Side-chain changes in a minibinder against a Nostocaceae response regulator

The starting design is a helical minibinder of 90 residues, modelled against a two-component response regulator from Nostocaceae. All structures and outcomes described here are computed predictions, not laboratory measurements.

Target sequence: MNNILVSNCPKNTHFIDDIRDLNVFKELTILMVDDDENMRFLIAEIFEIYGTKVMTATNPLEAFELIRKIKLDLLISDINMPERNGYWLIQQVRTLTDSKNREIPAIAFTGDAGLNIQKKAIAAGFQTCICKTSTIEQLVTEITKLLKPSWKLRREE

Starting binder: SLMKLAEYAVNKAVEAKEAIEAAPGKSDTLDQVQNIYENIDYEDLKDPEKIKKIILYFLLKLIILAMKFPQIVEAFKGDIKDIRKALNAQ

Modelled complex:
């Protein structure tokens, strides 16, 4: 009776083969900065799926204090936040004297990913800018590209 | 069981899609949920690791729908957390 597979697909369900290894981010600690409670919840749930330790901050000042005190592997920050925005945050981070904290990989996570916003985010000190309407596969791909390729194997060695 | 969790995750993704279709707006994620739901390979349902990937897929799509359509967040945030916790316990 249930022969959906016969009528809709020649027995190839590519979505399962496209799902990435959930262990890619298991050892990482990520800071997510957004003033929207729902966005913080949803992003935290994504990274919890990957076994990633996720910390959250509701505003740039809170985020900056965490970045100064805690060893973090990645910063993901909204741009548009009340009072101080994500541009202010990353600019403060890029002036830190400790090179590890100063050079933290950082992604701008914005509702508006127009070219002008992307260029402003890069100029402010983010490595990349991702639209909040992107797929999770795109988010994971961009994070993987950003994190050091030293964990990748050499092709012919 | 993993199969019950998969049924739960699929049903919630379908419920979210239906709730969104009652409102304006289209999303590639909605089309993706529909296509996968219609094309589940029953041979994959015999493999627990593939069942886990099916659960993961629909959980991620549910989260993405909630990110794109904030009006459904309150209705599904509990389900998202429950599915994720159950999946991680496997």
């Amino acid at each position: 009776m249930n022969n959906i597979l016969v009528s809709n697909c020649p027995k190839n369900t590519h979505f399962i083969d496209d799902i990435r290894d959930l262990n890619v981010f298991k050892e990482l600690t990520i800071l997510m900065v957004d003033d929207d409670e729902n966005m913080r919840f949803l992003i935290a749930e994504i990274f919890e799926i990957y076994g990633t330790k996720v910390m959250t901050a509701t505003n740039p000042l809170e985020a900056f204090e965490l970045i100064r005190k805690i060893k973090l592997d990645l910063l993901i920050s909204d741009i548009n936040m009340p009072e101080r925005n994500g541009y202010w945050l990353i600019q403060q981070v890029r002036t830190l004297t400790d090179s590890k904290n100063r050079e933290i990989p950082a992604i701008a996570f914005t509702g508006d990913a127009g070219l002008n916003i992307q260029k402003k985010a890069i100029a402010a000190g983010f490595q990349t800018c991702i639209c909040k309407t992107s797929t999770i596969e795109q988010l994971v791909t961009e994070i993987t590209k950003l994190l050091k390729p030293s964990w990748k194997l050499r092709r012919e060695e | 069981s993993l199969m019950k969790l998969a049924e739960y995750a699929v049903n919630k993704a379908v419920e979210a899609k239906e709730a969104i279709e009652a409102a304006p707006g289209k999303s590639d994620t909605l089309d993706q949920v529909q296509n996968i739901y219609e094309n589940i390979d029953y041979e994959d349902l015999k493999d627990p690791e593939k069942i886990k990937k099916i659960i993961l897929y629909f959980l991620l799509k549910l989260i993405i729908l909630a990110m794109k359509f904030p009006q459904i967040v309150e209705a599904f945030k509990g389900d998202i957390k429950d599915i994720r916790k159950a999946l991680n316990a496997q």

The binder rests mainly on its fourth and fifth helices. Helix 4 lays L56, L60, I63 and M67 across a hydrophobic surface that includes target L42, I46, I49 and I136, while binder I54 and Y57 meet a target loop at F15. Helix 5 covers target F41 and pairs its R84 with target E45. Each trial changes the best binder so far, called the baseline.

Trial 1 changes Y to F at position 42 and R to K at position 84. In this variant, interaction with the target is predicted to be disfavoured. Position 42 lets go of target L5. K84 forms salt bridges with target E45 and E48 but leaves I49, and binder N88 loses its hydrogen bond to the target E48 backbone. Arginine's reach may matter beyond its charge, though the paired changes obscure the cause. Neither is kept.

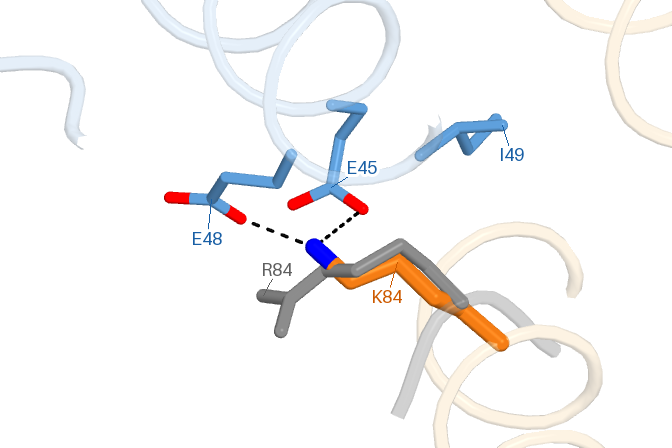
R to K at position 84 beside target E45, E48 and I49, with the old side chain gray, the new one orange and target residues blue. Throughout, dashed lines are the polar contacts of just the one model drawn; the discussion ignores those that don't recur across predictions.

Trial 2 introduces I to A at position 36 and Y to P at position 42, which together improve predicted binding. The smaller A36, in helix 2, still touches target F15, and binder F58 now joins it there. P42, in helix 3, gives up target L5. The pair may let the binder settle differently around target F15, and both changes enter the baseline.

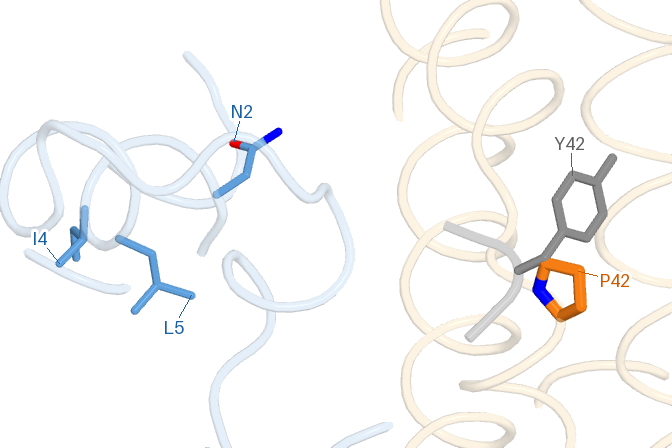
Y to P at position 42, with target N2, I4 and L5.

Trial 3 changes I to G at position 54 and K to F at position 77. Relative to the baseline, this makes a far poorer predicted binder. I54 lay against target F15 and K77 against target F41, but the variant cannot be placed reliably on the target. Glycine removes a hydrophobic side chain and tends to destabilize helices, a plausible but unisolated cause. The baseline stands.

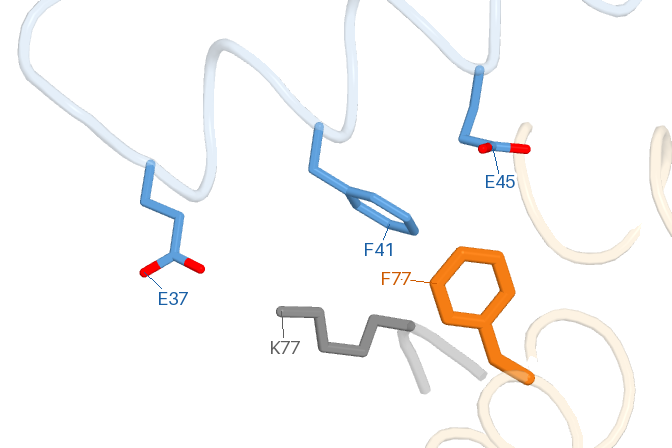
K to F at position 77, laid onto the baseline pose, with target E37, F41 and E45.

Trial 4 alters L to F at position 60 and R to K at position 84. The modelled grip loosens. F60 keeps target I49 and I136 and adds I19 and Y50, while binder L56 loses target I49. K84 again pairs with target E45 and E48, and the hydrogen bond from binder N88 again disappears. That repetition casts suspicion on the lysine. Both changes are dropped.

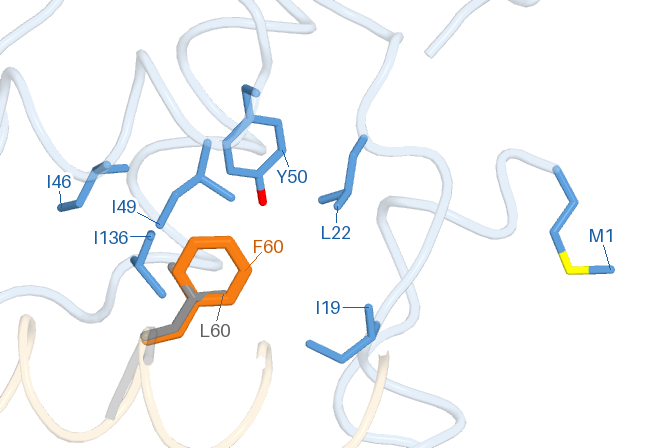
L to F at position 60, with target residues including I19, I49, Y50 and I136.

Trial 5 changes I to E at position 64, and the predicted interaction is favoured. Isoleucine at this helix 4 site simply leaned on target I136. Glutamate keeps that contact, reaches target T135 and hydrogen-bonds to the I136 backbone. Target I136 lies where a loop enters a helix, and exposed backbone NH groups at such sites suit a carboxylate, which probably explains the gain. E64 joins the baseline.

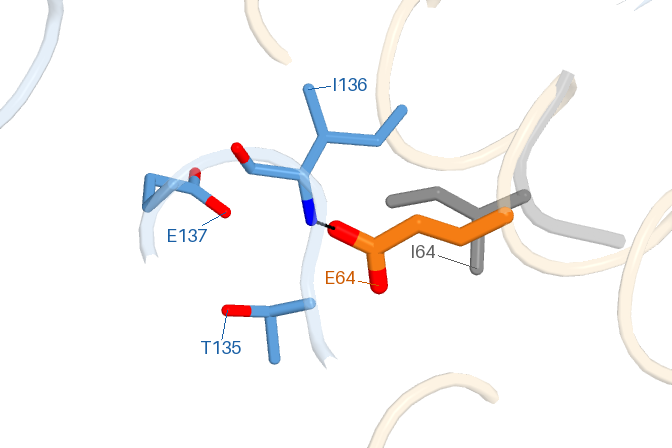
I to E at position 64, with target T135, I136 and E137.

Trial 6 introduces K to R at position 77 and I to H at position 80, which greatly impair predicted binding. R77 stays on target F41 and adds a hydrogen bond to N38. H80 hydrogen-bonds to target E45 but leaves F41, and binder N88 loses its bond to the target backbone. Histidine may fit poorly in a space suited to isoleucine, although the arginine could contribute. Neither is kept.

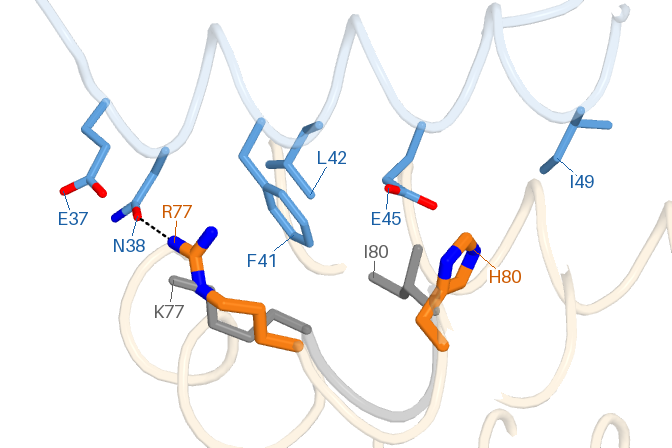
I to H at position 80 and K to R at position 77, with target residues including N38, F41 and E45.

Trial 7 changes V to F at position 73 and K to Y at position 77, making a predicted binder about equivalent to the baseline. F73 extends from target N38 to F41 and L42, and Y77 stays on target F41, while binder I80 loses it. The rings seem to redistribute packing without improving it, so the baseline stays.

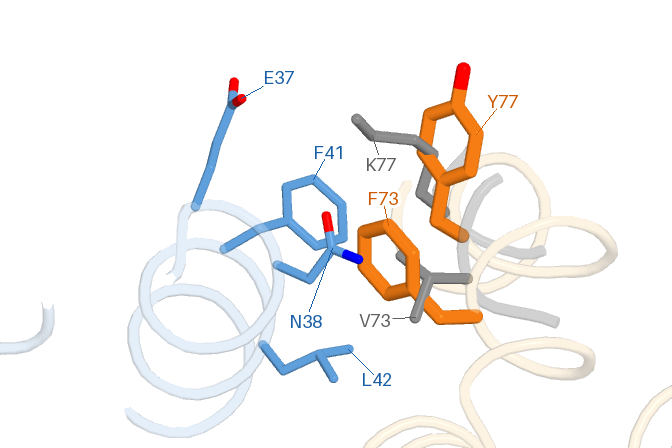
V to F at position 73 and K to Y at position 77, with target E37, N38, F41 and L42.

Trial 8 alters M to F at position 67 and I to L at position 80. The computed grip weakens. F67 keeps target M39, L42 and F109 and adds I43 and I46. L80 holds target F41 but loses E45. Elsewhere, binder K68 leaves target T133 and binder K77 gains a salt bridge to target E37. Flexible methionine or branched isoleucine may fit better than its replacement, and both remain.

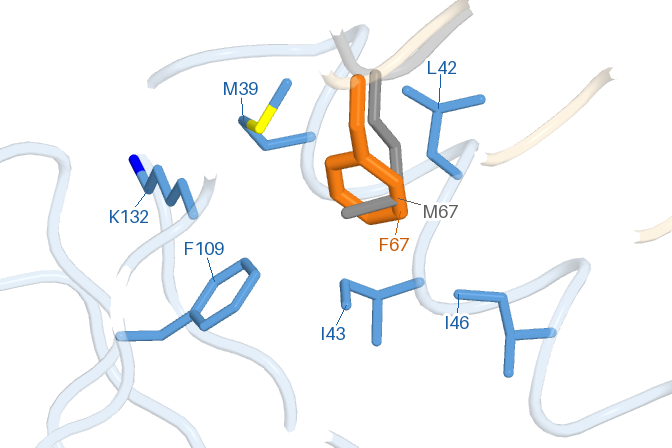
M to F at position 67, with target residues including M39, L42, I43, I46 and F109.

Trial 9 changes P to Q at position 70, and the predicted interaction is essentially unaffected. Proline only grazed target N38, whereas glutamine hydrogen-bonds to it from helix 5. Such a bond may do little more than replace bonds to water. The baseline keeps P70.

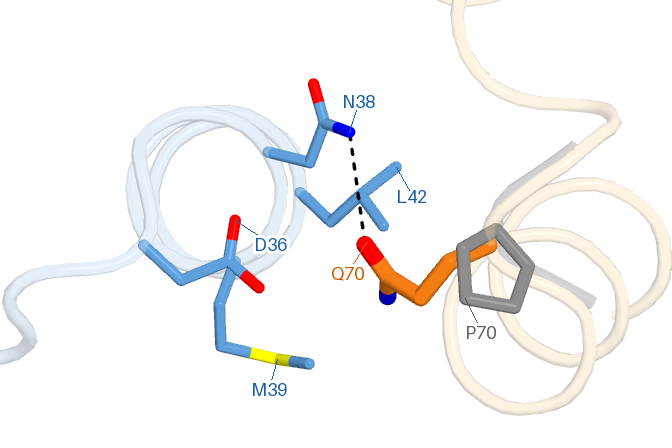
P to Q at position 70, with target D36, N38, M39 and L42.

Trial 10 introduces N to Q at position 39 and L to F at position 59, with no clear effect on predicted binding. N39 brushed target F15, and Q39 skims the target loop from K11 to F15. F59 keeps target I49 and adds E45. Binder D41, D44 and I54 gain contacts with target T13, but others slip, including binder M67 on target F109. Gains and losses may cancel, and neither change is kept.

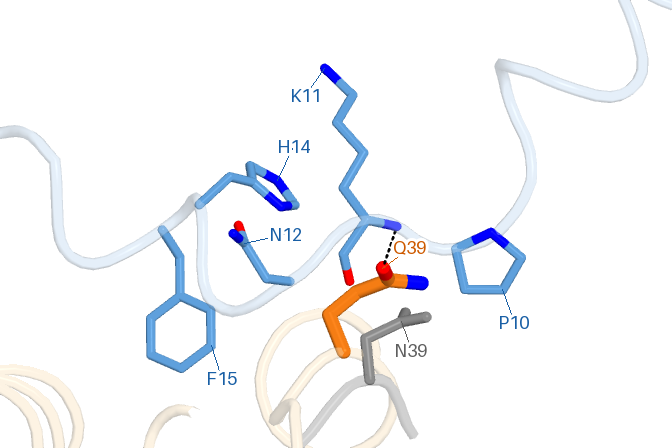
N to Q at position 39, with target P10, K11, N12, H14 and F15.

Trial 11 changes I to T at position 40, giving a binder predicted to match the baseline. This loop residue goes from resting on target F15 to lightly touching T13 and F15. Other binder side chains around target F15 may make it dispensable. I40 stays.

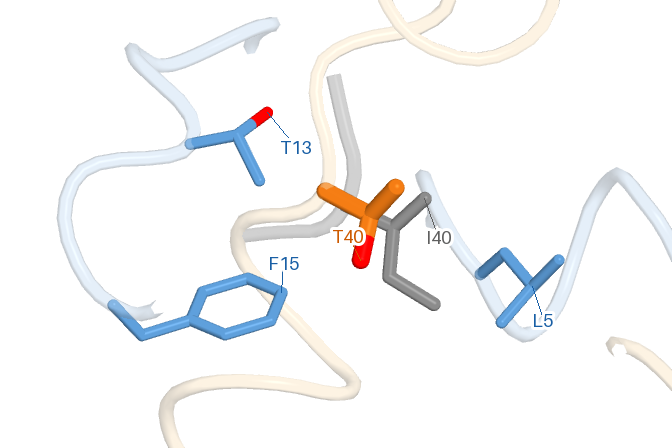
I to T at position 40, the old binder laid onto the new pose, with target L5, T13 and F15.

Trial 12 alters Y to F at position 57. The modelled grip stays much as it was. Either ring lies against target F15 and I19, suggesting that the hydroxyl adds little. The baseline retains Y57.

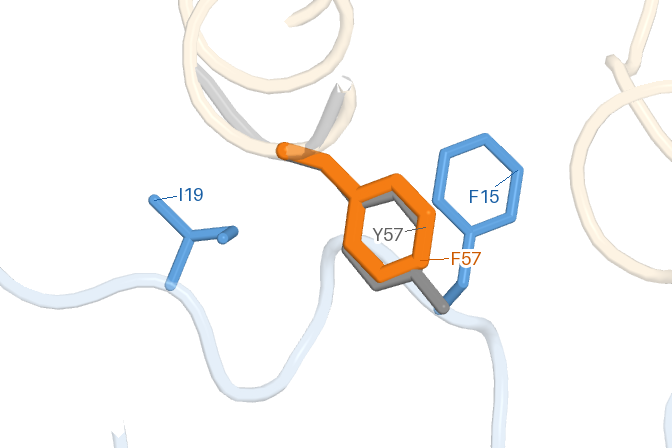
Y to F at position 57, with target F15 and I19.

Trial 13 changes D to A at position 44, and the interaction is expected to be about the same. Aspartate in helix 3 scarcely reached target H14 and I16. Alanine sits against target T13, and binder D41 picks up target N12. The charge at this edge appears unimportant, and the change is not carried forward.

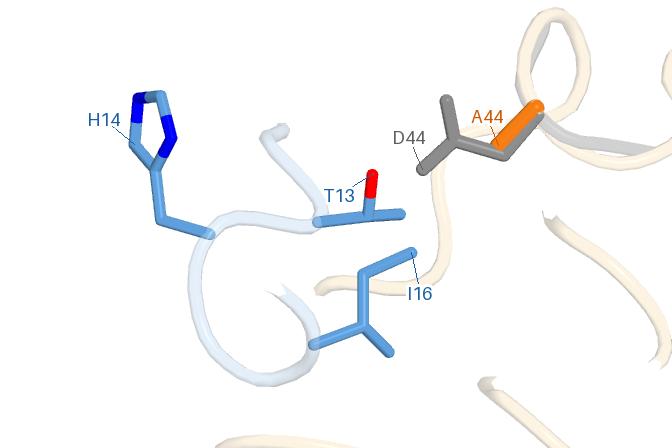
D to A at position 44, with target T13, H14 and I16.

Trial 14 introduces L to F at position 60 alone, with no appreciable effect on predicted binding. The ring spreads from target I136 to I19, I49 and Y50, while binder M67 loses target F109. This points further to K84 as the liability in trial 4, although the baseline has since acquired E64. L60 stays.

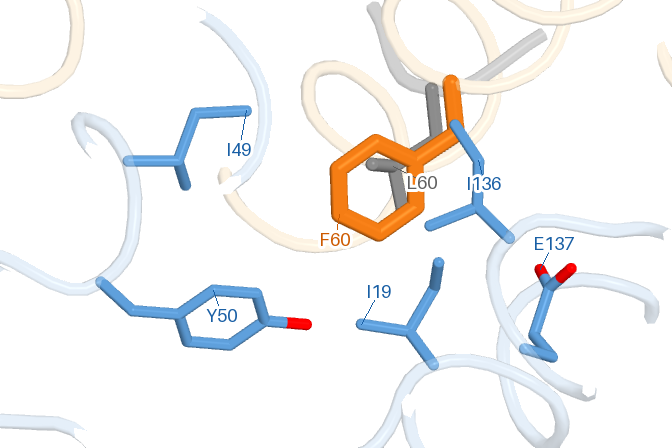
L to F at position 60, with target I19, I49, Y50, I136 and E137.

Trial 15 changes Y to W at position 57, making a roughly equivalent predicted binder. Tryptophan still covers target F15 and I19. Binder K53 loses target I19 and binder I54 loses target F15, while binder L60 regains target I49. The larger ring may take over some of its neighbours' packing. It is not adopted.

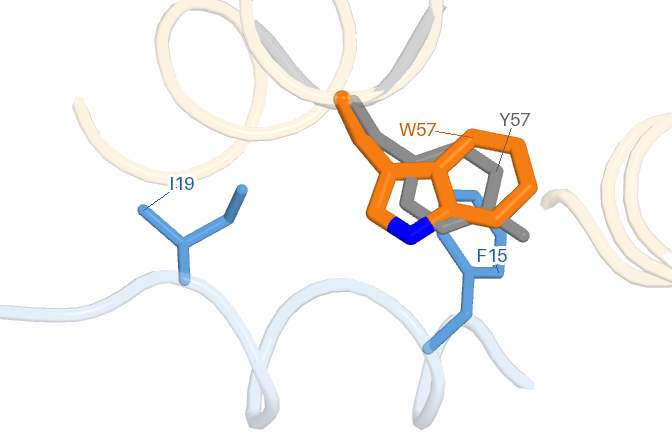
Y to W at position 57, with target F15 and I19.

Trial 16 alters Y to F at position 57 and V to A at position 73. The computed grip is largely unchanged. F57 keeps target F15 and I19, and A73 still reaches target N38. Binder K77 gains a hydrogen bond to target N38 as binder I80 leaves target F41. Bulk at position 73 seems unnecessary, and the baseline holds.

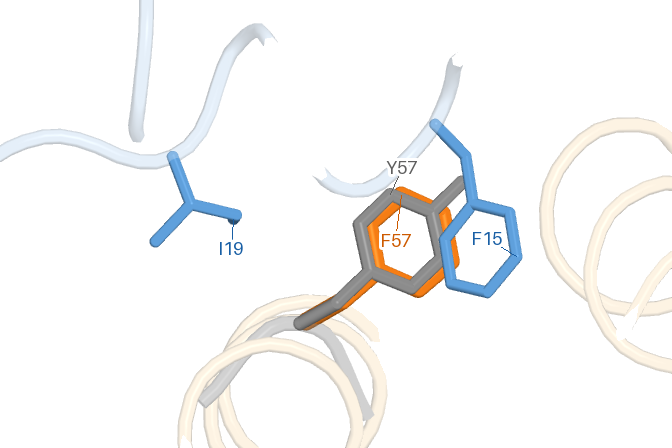
Y to F at position 57, with target F15 and I19.

The best design overall comes from trial 5 and carries I to A at position 36, Y to P at position 42 and I to E at position 64. It is predicted to bind far better than the start, with a confidently modelled interface.

Final binder: SLMKLAEYAVNKAVEAKEAIEAAPGKSDTLDQVQNAYENIDPEDLKDPEKIKKIILYFLLKLIELAMKFPQIVEAFKGDIKDIRKALNAQ

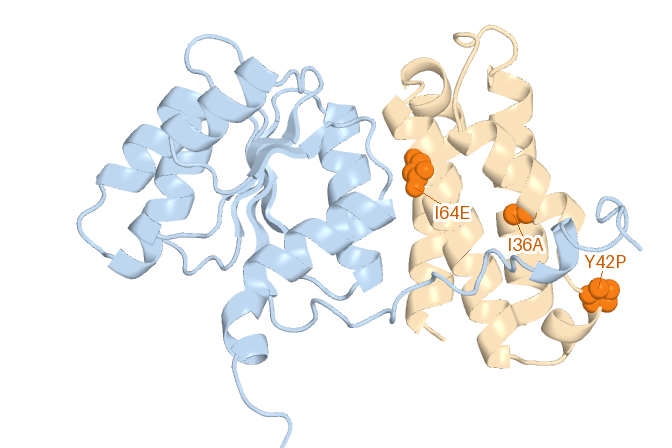
The final complex, with the target pale blue, the binder pale orange and side chains that differ from the start as orange spheres.

Against this target, the predictions favour a hydrophobic face on helix 4, with binder L56, L59, L60, I63 and M67 covering the surface around target L42, I49 and I136. Beside it, they favour glutamate at position 64 to meet the target I136 backbone. Target F15 suits a nonpolar cluster of binder I54, F58 and an aromatic at position 57, where Y, F and W serve about equally, and binder A36 and P42 are favoured as a pair. On helix 5, the predictions support keeping I80 near target F41, R84 against target E45 and N88 on the target E48 backbone.

They argue against lysine at position 84, though it appears only alongside other changes, and against the binder pairs G54 with F77, R77 with H80, and F67 with L80. Larger rings and extra hydrogen bonds at the rim bring no predicted gain merely by adding contacts.